Substitutions in a minibinder against a putative Se/S carrier domain

The target is the putative Se/S carrier protein-like domain-containing protein from Bacillota.

Target sequence: MPSQYYFVFASKSQAIYMESQFRKNGLNLELKPTPSKLGKSCSYSLVSHGEVADIKRIRDQILSSKMSLKGVFQAVKTGQHTNFKKVF

Starting binder: GSSKEEKSFSKRLKKVFKILDQIMDIVDKDDGSDPKNIKKAEKLIQILAKEFKEAKRNKDYELIKEFKNLFDAFRRSFKNSDIKELLMKILKL

In silico complex, binder last:
Amino acid sequence: MPSQYYFVFASKSQAIYMESQFRKNGLNLELKPTPSKLGKSCSYSLVSHGEVADIKRIRDQILSSKMSLKGVFQAVKTGQHTNFKKVF
Amino acid sequence: GSSKEEKSFSKRLKKVFKILDQIMDIVDKDDGSDPKNIKKAEKLIQILAKEFKEAKRNKDYELIKEFKNLFDAFRRSFKNSDIKELLMKILKL
Repeated sequence: MPSQYYFVFASKSQAIYMESQFRKNGLNLELKPTPSKLGKSCSYSLVSHGEVADIKRIRDQILSSKMSLKGVFQAVKTGQHTNFKKVF
Repeated sequence: GSSKEEKSFSKRLKKVFKILDQIMDIVDKDDGSDPKNIKKAEKLIQILAKEFKEAKRNKDYELIKEFKNLFDAFRRSFKNSDIKELLMKILKL
């Protein structure tokens, strides 16, 4: 039952760049507008399912590329609502 | 290794990301129908072309490589054919 994680970027162009770099390396992340619950609009996120160890590895790759990552958030379902928990 | 070169590279690349974000803001608001917004995007793309020329003049091969990676990523992401064509025309080498 893999959890869903949002890598929230400060910059739309940085999110686009990282999505492309990951895809070239065989990792397909979904590029989405950042949900409003995670802050003000006008930013993009990469979305992945996986275990925390895999998510940490992805975050480390983003940071090693000198990108401005606002945080990594786990999507948590409570009834009919999706909430977010910052994990990094 | 030199952390001064890493800071300079990060600063220059950050400028390029900022300009690309401004272009995206225009594209998100204008589906290519407003000539005023196309002209704004054209002006920003000219600034990108100048940054790319400067990187080539300075033989900054790491930055040149990153520019090419960025342009390739944006080529796949843009759906607006006018902005996409303009970006590719100015940034072709």

Every structure and binding effect described here is a computational prediction, not a measurement.

With M24K/A73P/F74Y/R76Q, the binder is predicted to bind far less avidly than the starting design, our first baseline. Originally, binder Met24 lies against target Lys12, Ile16 and Tyr44, and binder Phe74 against target Ser13 and Ile16. The mutant cannot be docked reliably. A charge in that patch or a proline in helix 3 could be responsible, but the substitutions cannot be separated.

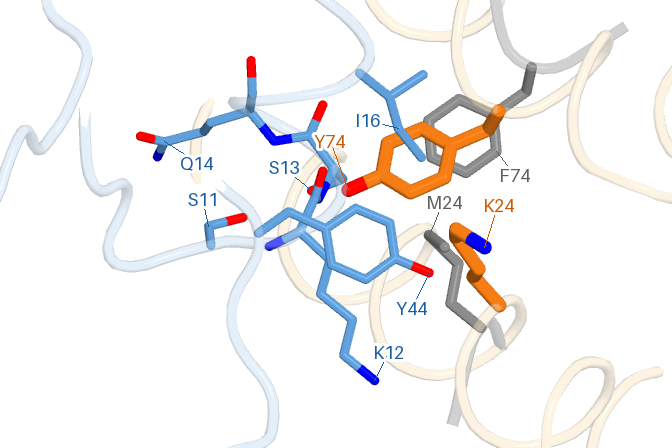
M24K and F74Y on the earlier pose, with old side chains gray, new ones orange, and target residues, including Lys12, Ile16 and Tyr44, blue. Throughout, dashed lines are the polar contacts of just the one model drawn; the discussion ignores those that don't recur across predictions.

For F17D, predicted binding heads sharply downward. Binder Phe17 rests on target Ser13, Gln14, Tyr17 and Met67, and the aspartate version finds no convincing placement. A short carboxylate is presumably a poor replacement for a broad nonpolar ring.

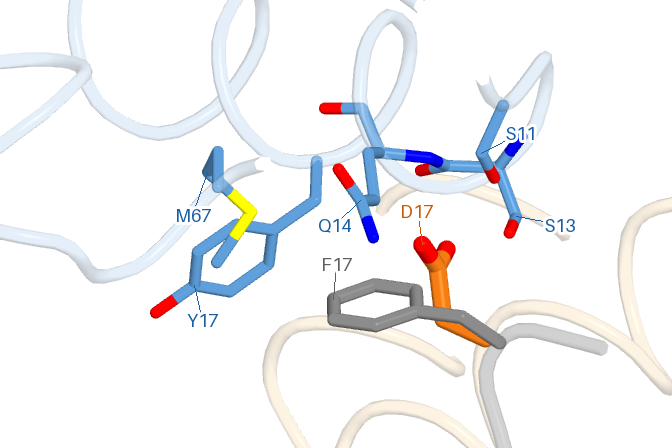
F17D on the earlier pose, with target Ser13, Gln14, Tyr17 and Met67.

In the model, M24L renders the binder stickier toward the target. Leucine keeps methionine's contacts with target Lys12 and Ile16 and trades Tyr44 for Ser13. It favors helices and has less flexibility to lose on binding, which may explain the gain. This mutant becomes the baseline.

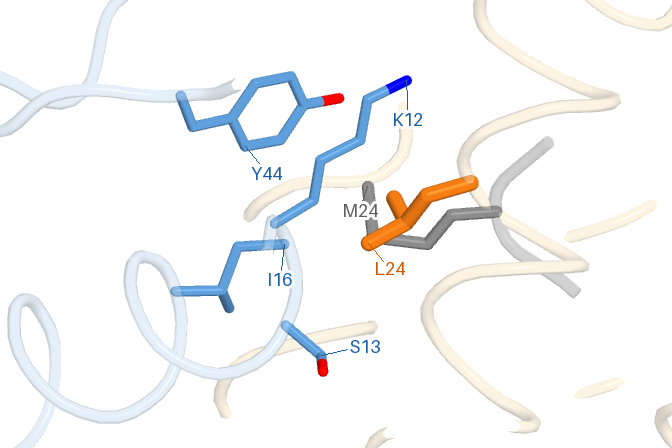
M24L with target Lys12, Ser13, Ile16 and Tyr44.

The call for L70I is that predicted binding is flat. Either isomer sits against target Tyr17. Elsewhere, binder Asp72 gains a salt bridge to target Lys24, while binder Arg76 stops leaning on target Arg23. The baseline keeps leucine.

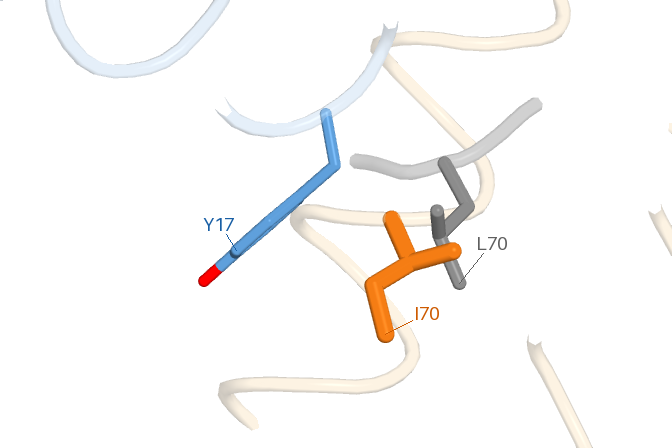
L70I with target Tyr17.

Mutant L20S/D21T/A73D/F74M has greatly diminished predicted binding, with no dependable docking. In the baseline, binder Leu20 touches target Ser13, binder Ala73 and Phe74 cover target Ile16, and binder Asp21 hydrogen-bonds to target Ser11, Lys12 and Ser13. Nonpolar and polar contacts are altered together, so either could account for the loss.

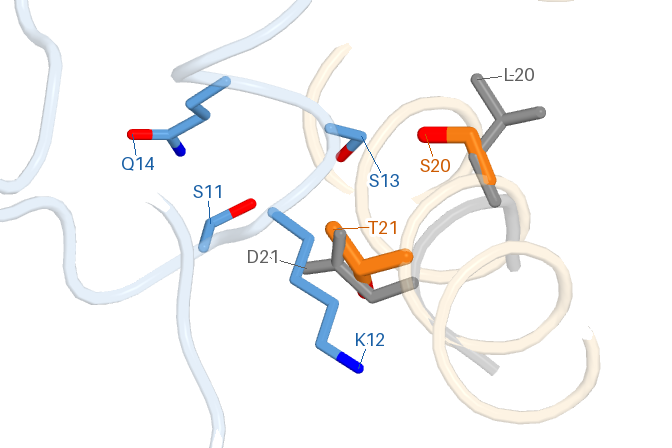
D21T and L20S on the earlier pose, with target Ser11 through Gln14.

With L20E/D21E/L24I/D28S, the binder is expected to bind much less avidly, and its position becomes uncertain. Binder Asp28 had paired with target Lys12 and hydrogen-bonded to target Tyr44. Serine removes that charge, while glutamate at binder position 21 may overreach its partners, though neither is tested alone here.

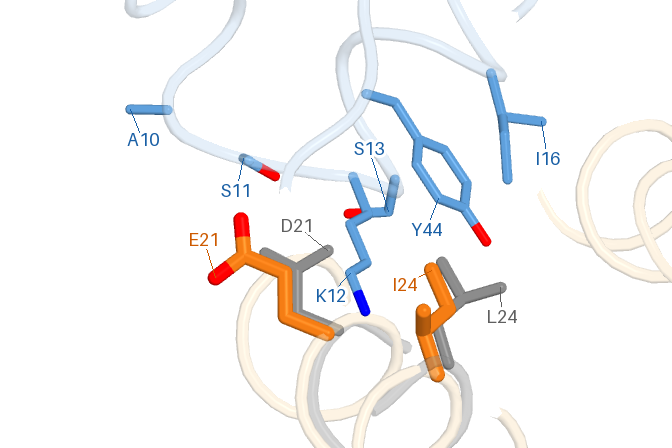
D21E and L24I on the earlier pose, with target Ser11, Lys12, Ser13, Ile16 and Tyr44.

For R76K, predicted binding moves in neither direction. Binder Arg76 forms a salt bridge with target Glu19 and lies against the like-charged target Arg23. Lysine loses the bridge and the packing but stays near that positive charge, and binder Ser77 leaves target Ile16. These contacts seem to add little overall, and the substitution is not kept.

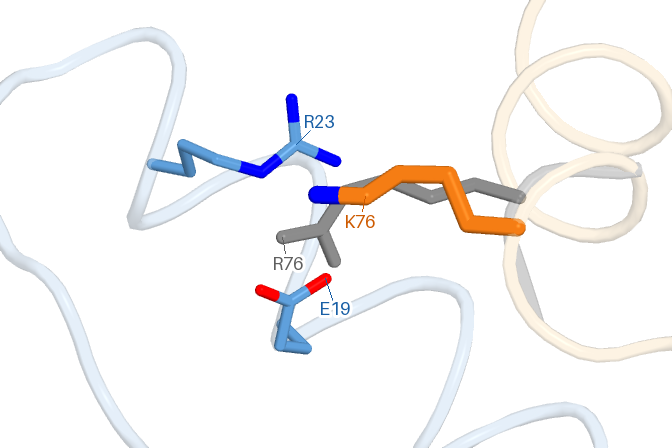
R76K with target Glu19 and Arg23.

D21N renders the modelled binder far less sticky, leaving it without a trustworthy pose. Binder Asp21 hydrogen-bonds to target Ser11 and Ser13 and to the backbone of target Lys12 and Ser13, where a loop enters a helix. Exposed backbone NH groups at a helix start suit a carboxylate. Asparagine is nearly the same size, so the likely cause is losing the charge and swapping an acceptor for a donor.

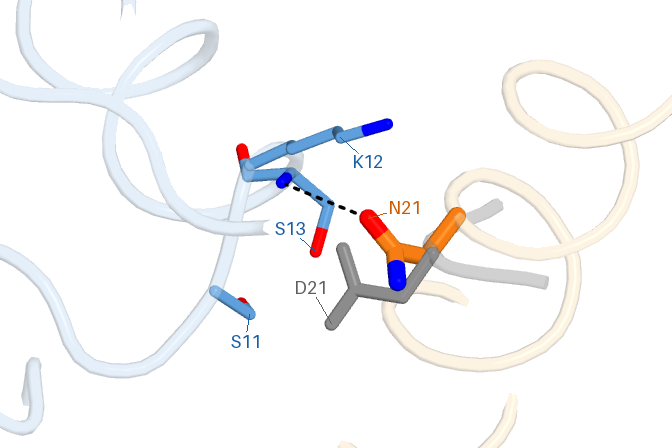
D21N with target Ser11, Lys12 and Ser13.

The computed call for L91I is no change in binding. Neither side chain at this position in binder helix 4 keeps up a contact with the target, and the baseline stands.

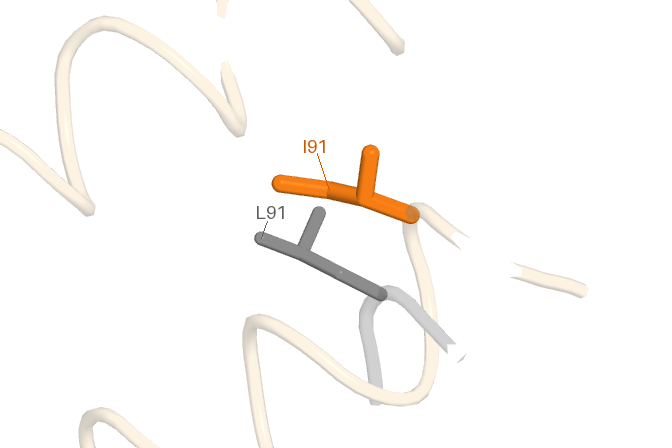
L91I, with no target residue near enough to draw.

Mutant L70Y shows strongly diminished predicted binding. The new ring still meets target Tyr17, but binder Leu20, Arg76 and Ser77 lose their packing against target Ser13, Arg23 and Ile16, respectively. Since isoleucine is tolerated here, tyrosine's bulk may be unsettling the surrounding interface.

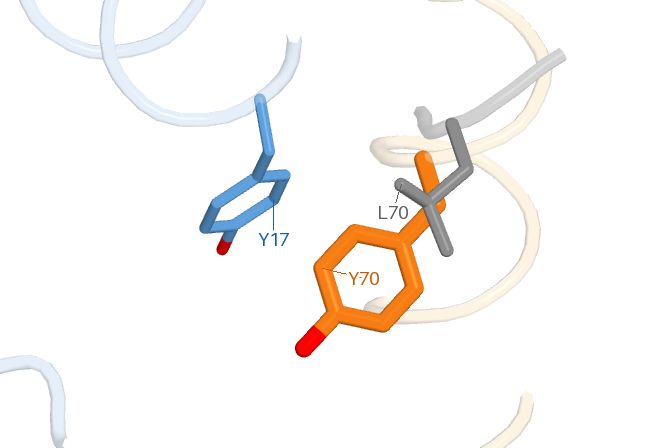
L70Y with target Tyr17.

With D21R/D28E/E66N/L70E, the binder is predicted to bind far less avidly, and no clear binding mode emerges. The charge at binder position 21 is reversed near target Lys12. Binder Glu66 and Leu70, which give target Tyr17 a hydrogen bond and a nonpolar neighbor, are also replaced. Losing binder Asp21 might suffice, judging by D21N.

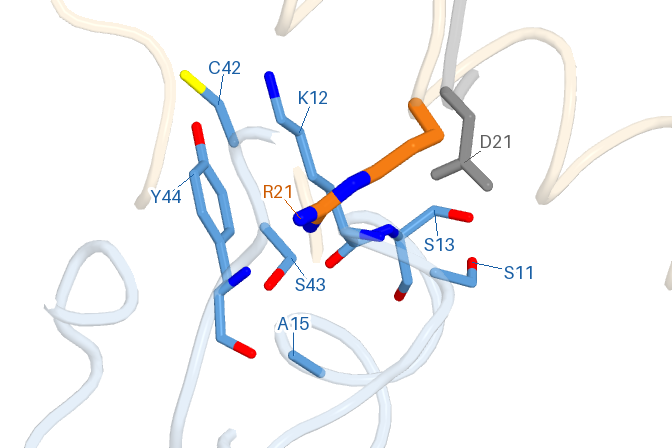
D21R on the earlier pose, with target Ser11, Lys12, Ser13 and Tyr44.

For F17W, the predicted direction of binding is downward. Tryptophan preserves the backbone hydrogen bond to target Ser13 and covers the same residues as phenylalanine, while binder Asn69 loses a hydrogen bond to target Lys24. The larger ring may fit less comfortably, although its own contacts do not explain the drop.

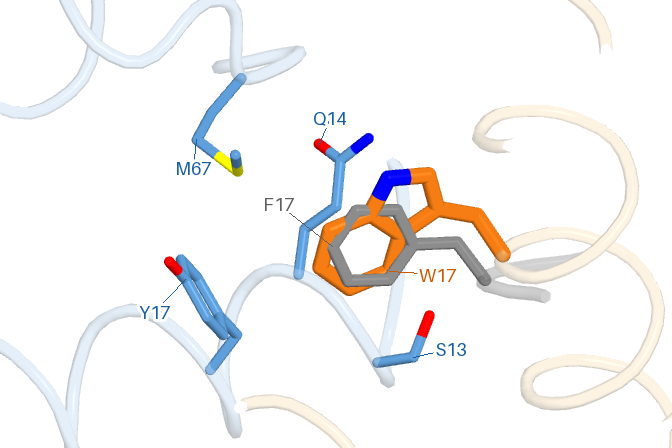
F17W with target Ser13, Gln14, Tyr17 and Met67.

In the model, F9Y/L70I/D72E/S77K renders the binder much stickier, and all four substitutions enter the baseline. Binder Tyr9 now grazes target Lys66, while binder Glu72, like the aspartate before it, has no lasting partner. Binder Ile70 and Lys77 maintain the contacts with target Tyr17 and Ile16, respectively, the lysine presumably through its aliphatic stem.

Elsewhere, binder Asn69 settles against target Tyr17. Binder Leu20 and Asp21 lose packing against target Ser13 and Ser11, and binder Asp28 loses its hydrogen bond to target Tyr44. These shifts do not readily explain so large a gain, and no single substitution can be credited; L70I alone was neutral.

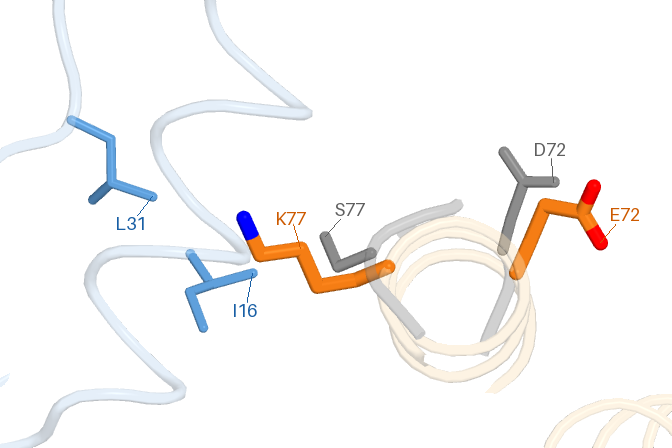
S77K and D72E, with the old binder laid onto the new pose, beside target Ile16 and Leu31.

The call for L48I/K53I/N69D/K77Q is that predicted binding is down. Binder positions 48 and 53 make no sustained target contact, and binder Gln77 still touches target Ile16. Binder residue 69 leaves target Tyr17 for Gln21 and a salt bridge with Lys24, and binder Glu66 also loses packing on that tyrosine. Uncovering the ring may outweigh both the bridge and new packing by binder Leu20, Asp21 and Ala73, but the cause is not isolated.

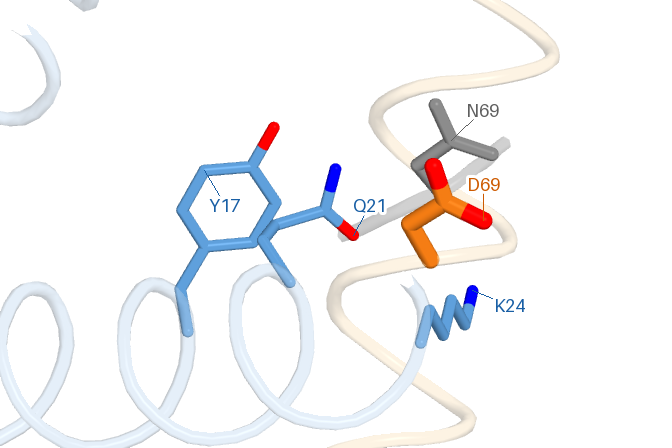
N69D with target Tyr17, Gln21 and Lys24.

Mutant S10T/F17L/D21S/I70Y has severely diminished predicted binding and cannot be placed with confidence. It removes the binder's Phe17 ring and Asp21 carboxylate and puts tyrosine against target Tyr17. Single substitutions have already shown binder positions 17, 21 and 70 to be sensitive.

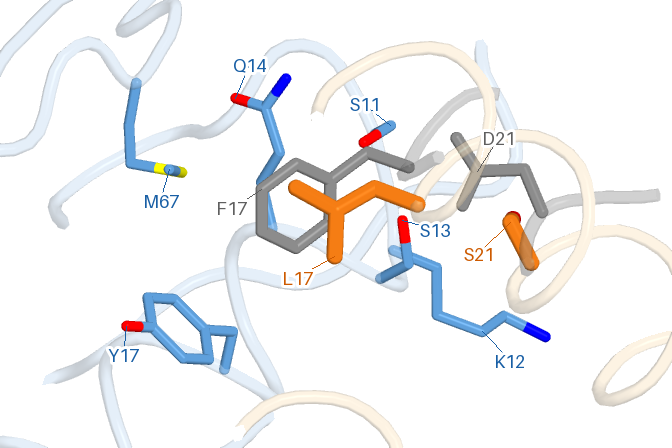
F17L and D21S with target Ser11 through Gln14, Tyr17 and Met67.

With S10V, the binder is expected to bind far less avidly. Binder Ser10 only brushes target Lys66, whereas valine lies against target Ile16 in a different docking arrangement. An added nonpolar group at the rim may encourage a competing orientation.

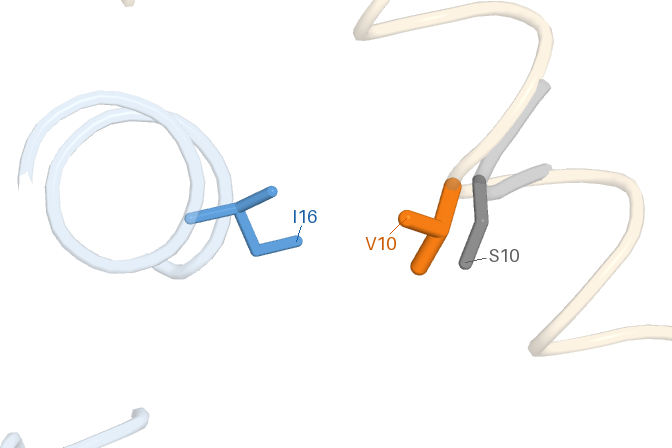
S10V, with the old binder laid onto the new pose, beside target Ile16.

For K14N, predicted binding stays level. Binder Lys14 has no persistent partner and asparagine merely skims target Gln14, so little is exchanged. The baseline keeps lysine.

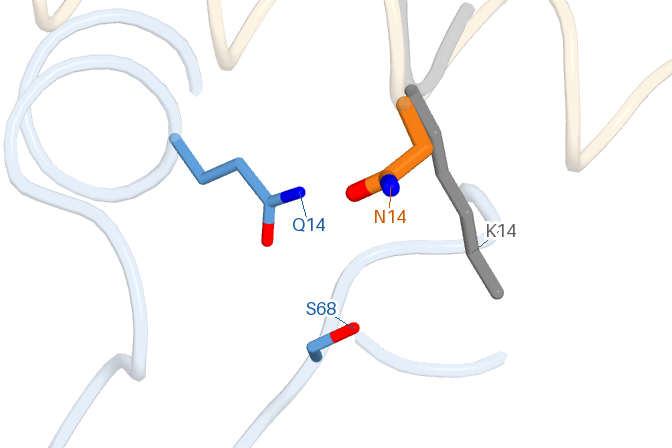
K14N with target Gln14 and Ser68.

E6F/L13M/F17A/L20F renders the modelled binder much less sticky. Binder Ala17 retains the backbone hydrogen bond to target Ser13 but none of the ring's packing, and binder Phe6, Met13 and Phe20 make glancing contact at most. The binder shifts, gaining contacts through its Asp21, Asp28 and Ala73 while its Glu66 lets go of target Tyr17. The missing ring is a plausible, though unisolated, cause.

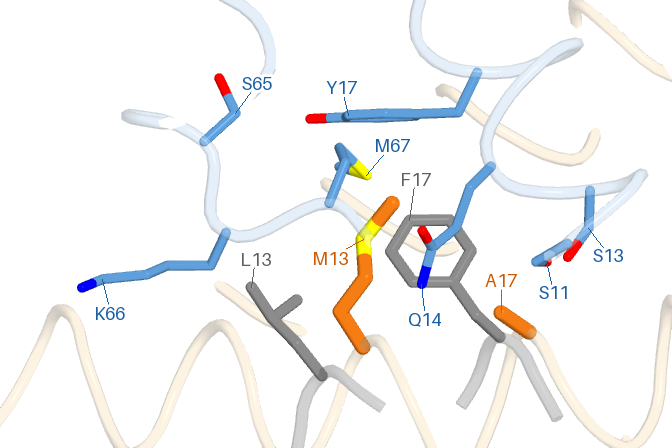
F17A and L13M with target Ser13, Gln14, Tyr17 and Ser65 through Met67.

The best design overall carries F9Y/M24L/L70I/D72E/S77K. It is predicted to bind far better than the start, with a confidently modelled interface.

Final binder: GSSKEEKSYSKRLKKVFKILDQILDIVDKDDGSDPKNIKKAEKLIQILAKEFKEAKRNKDYELIKEFKNIFEAFRRKFKNSDIKELLMKILKL

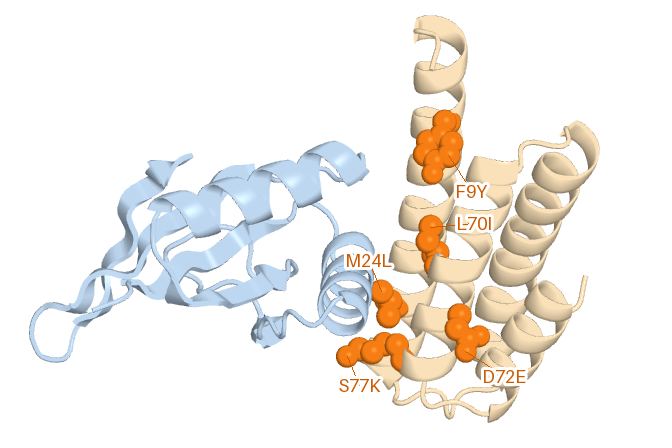
The final complex, with the target pale blue, the binder pale orange and side chains that differ from the start as orange spheres.

The predictions favor a binder whose helices 1 and 3 enclose the target's Ser11 to Tyr17 stretch. On binder helix 1, they favor aspartate at 21 for the start of the target helix, phenylalanine at 17 for the surface around target Tyr17 and Met67, and leucine over methionine at 24 beside target Ile16. Binder Asp28 adds a salt bridge to target Lys12, though its contribution is never isolated. On binder helix 3, leucine or isoleucine at 70 suits target Tyr17, flanked in the best design by binder Glu66 and Asn69, while binder Phe74 and Lys77 cover target Ile16.

The predictions argue against neutralizing binder Asp21, putting aspartate or tryptophan at 17, enlarging 70 to tyrosine, or placing valine at 10. They tolerate the modest substitutions tried at binder positions 14, 76 and 91, and suggest that a close fit at the center matters more than extra salt bridges at the edge.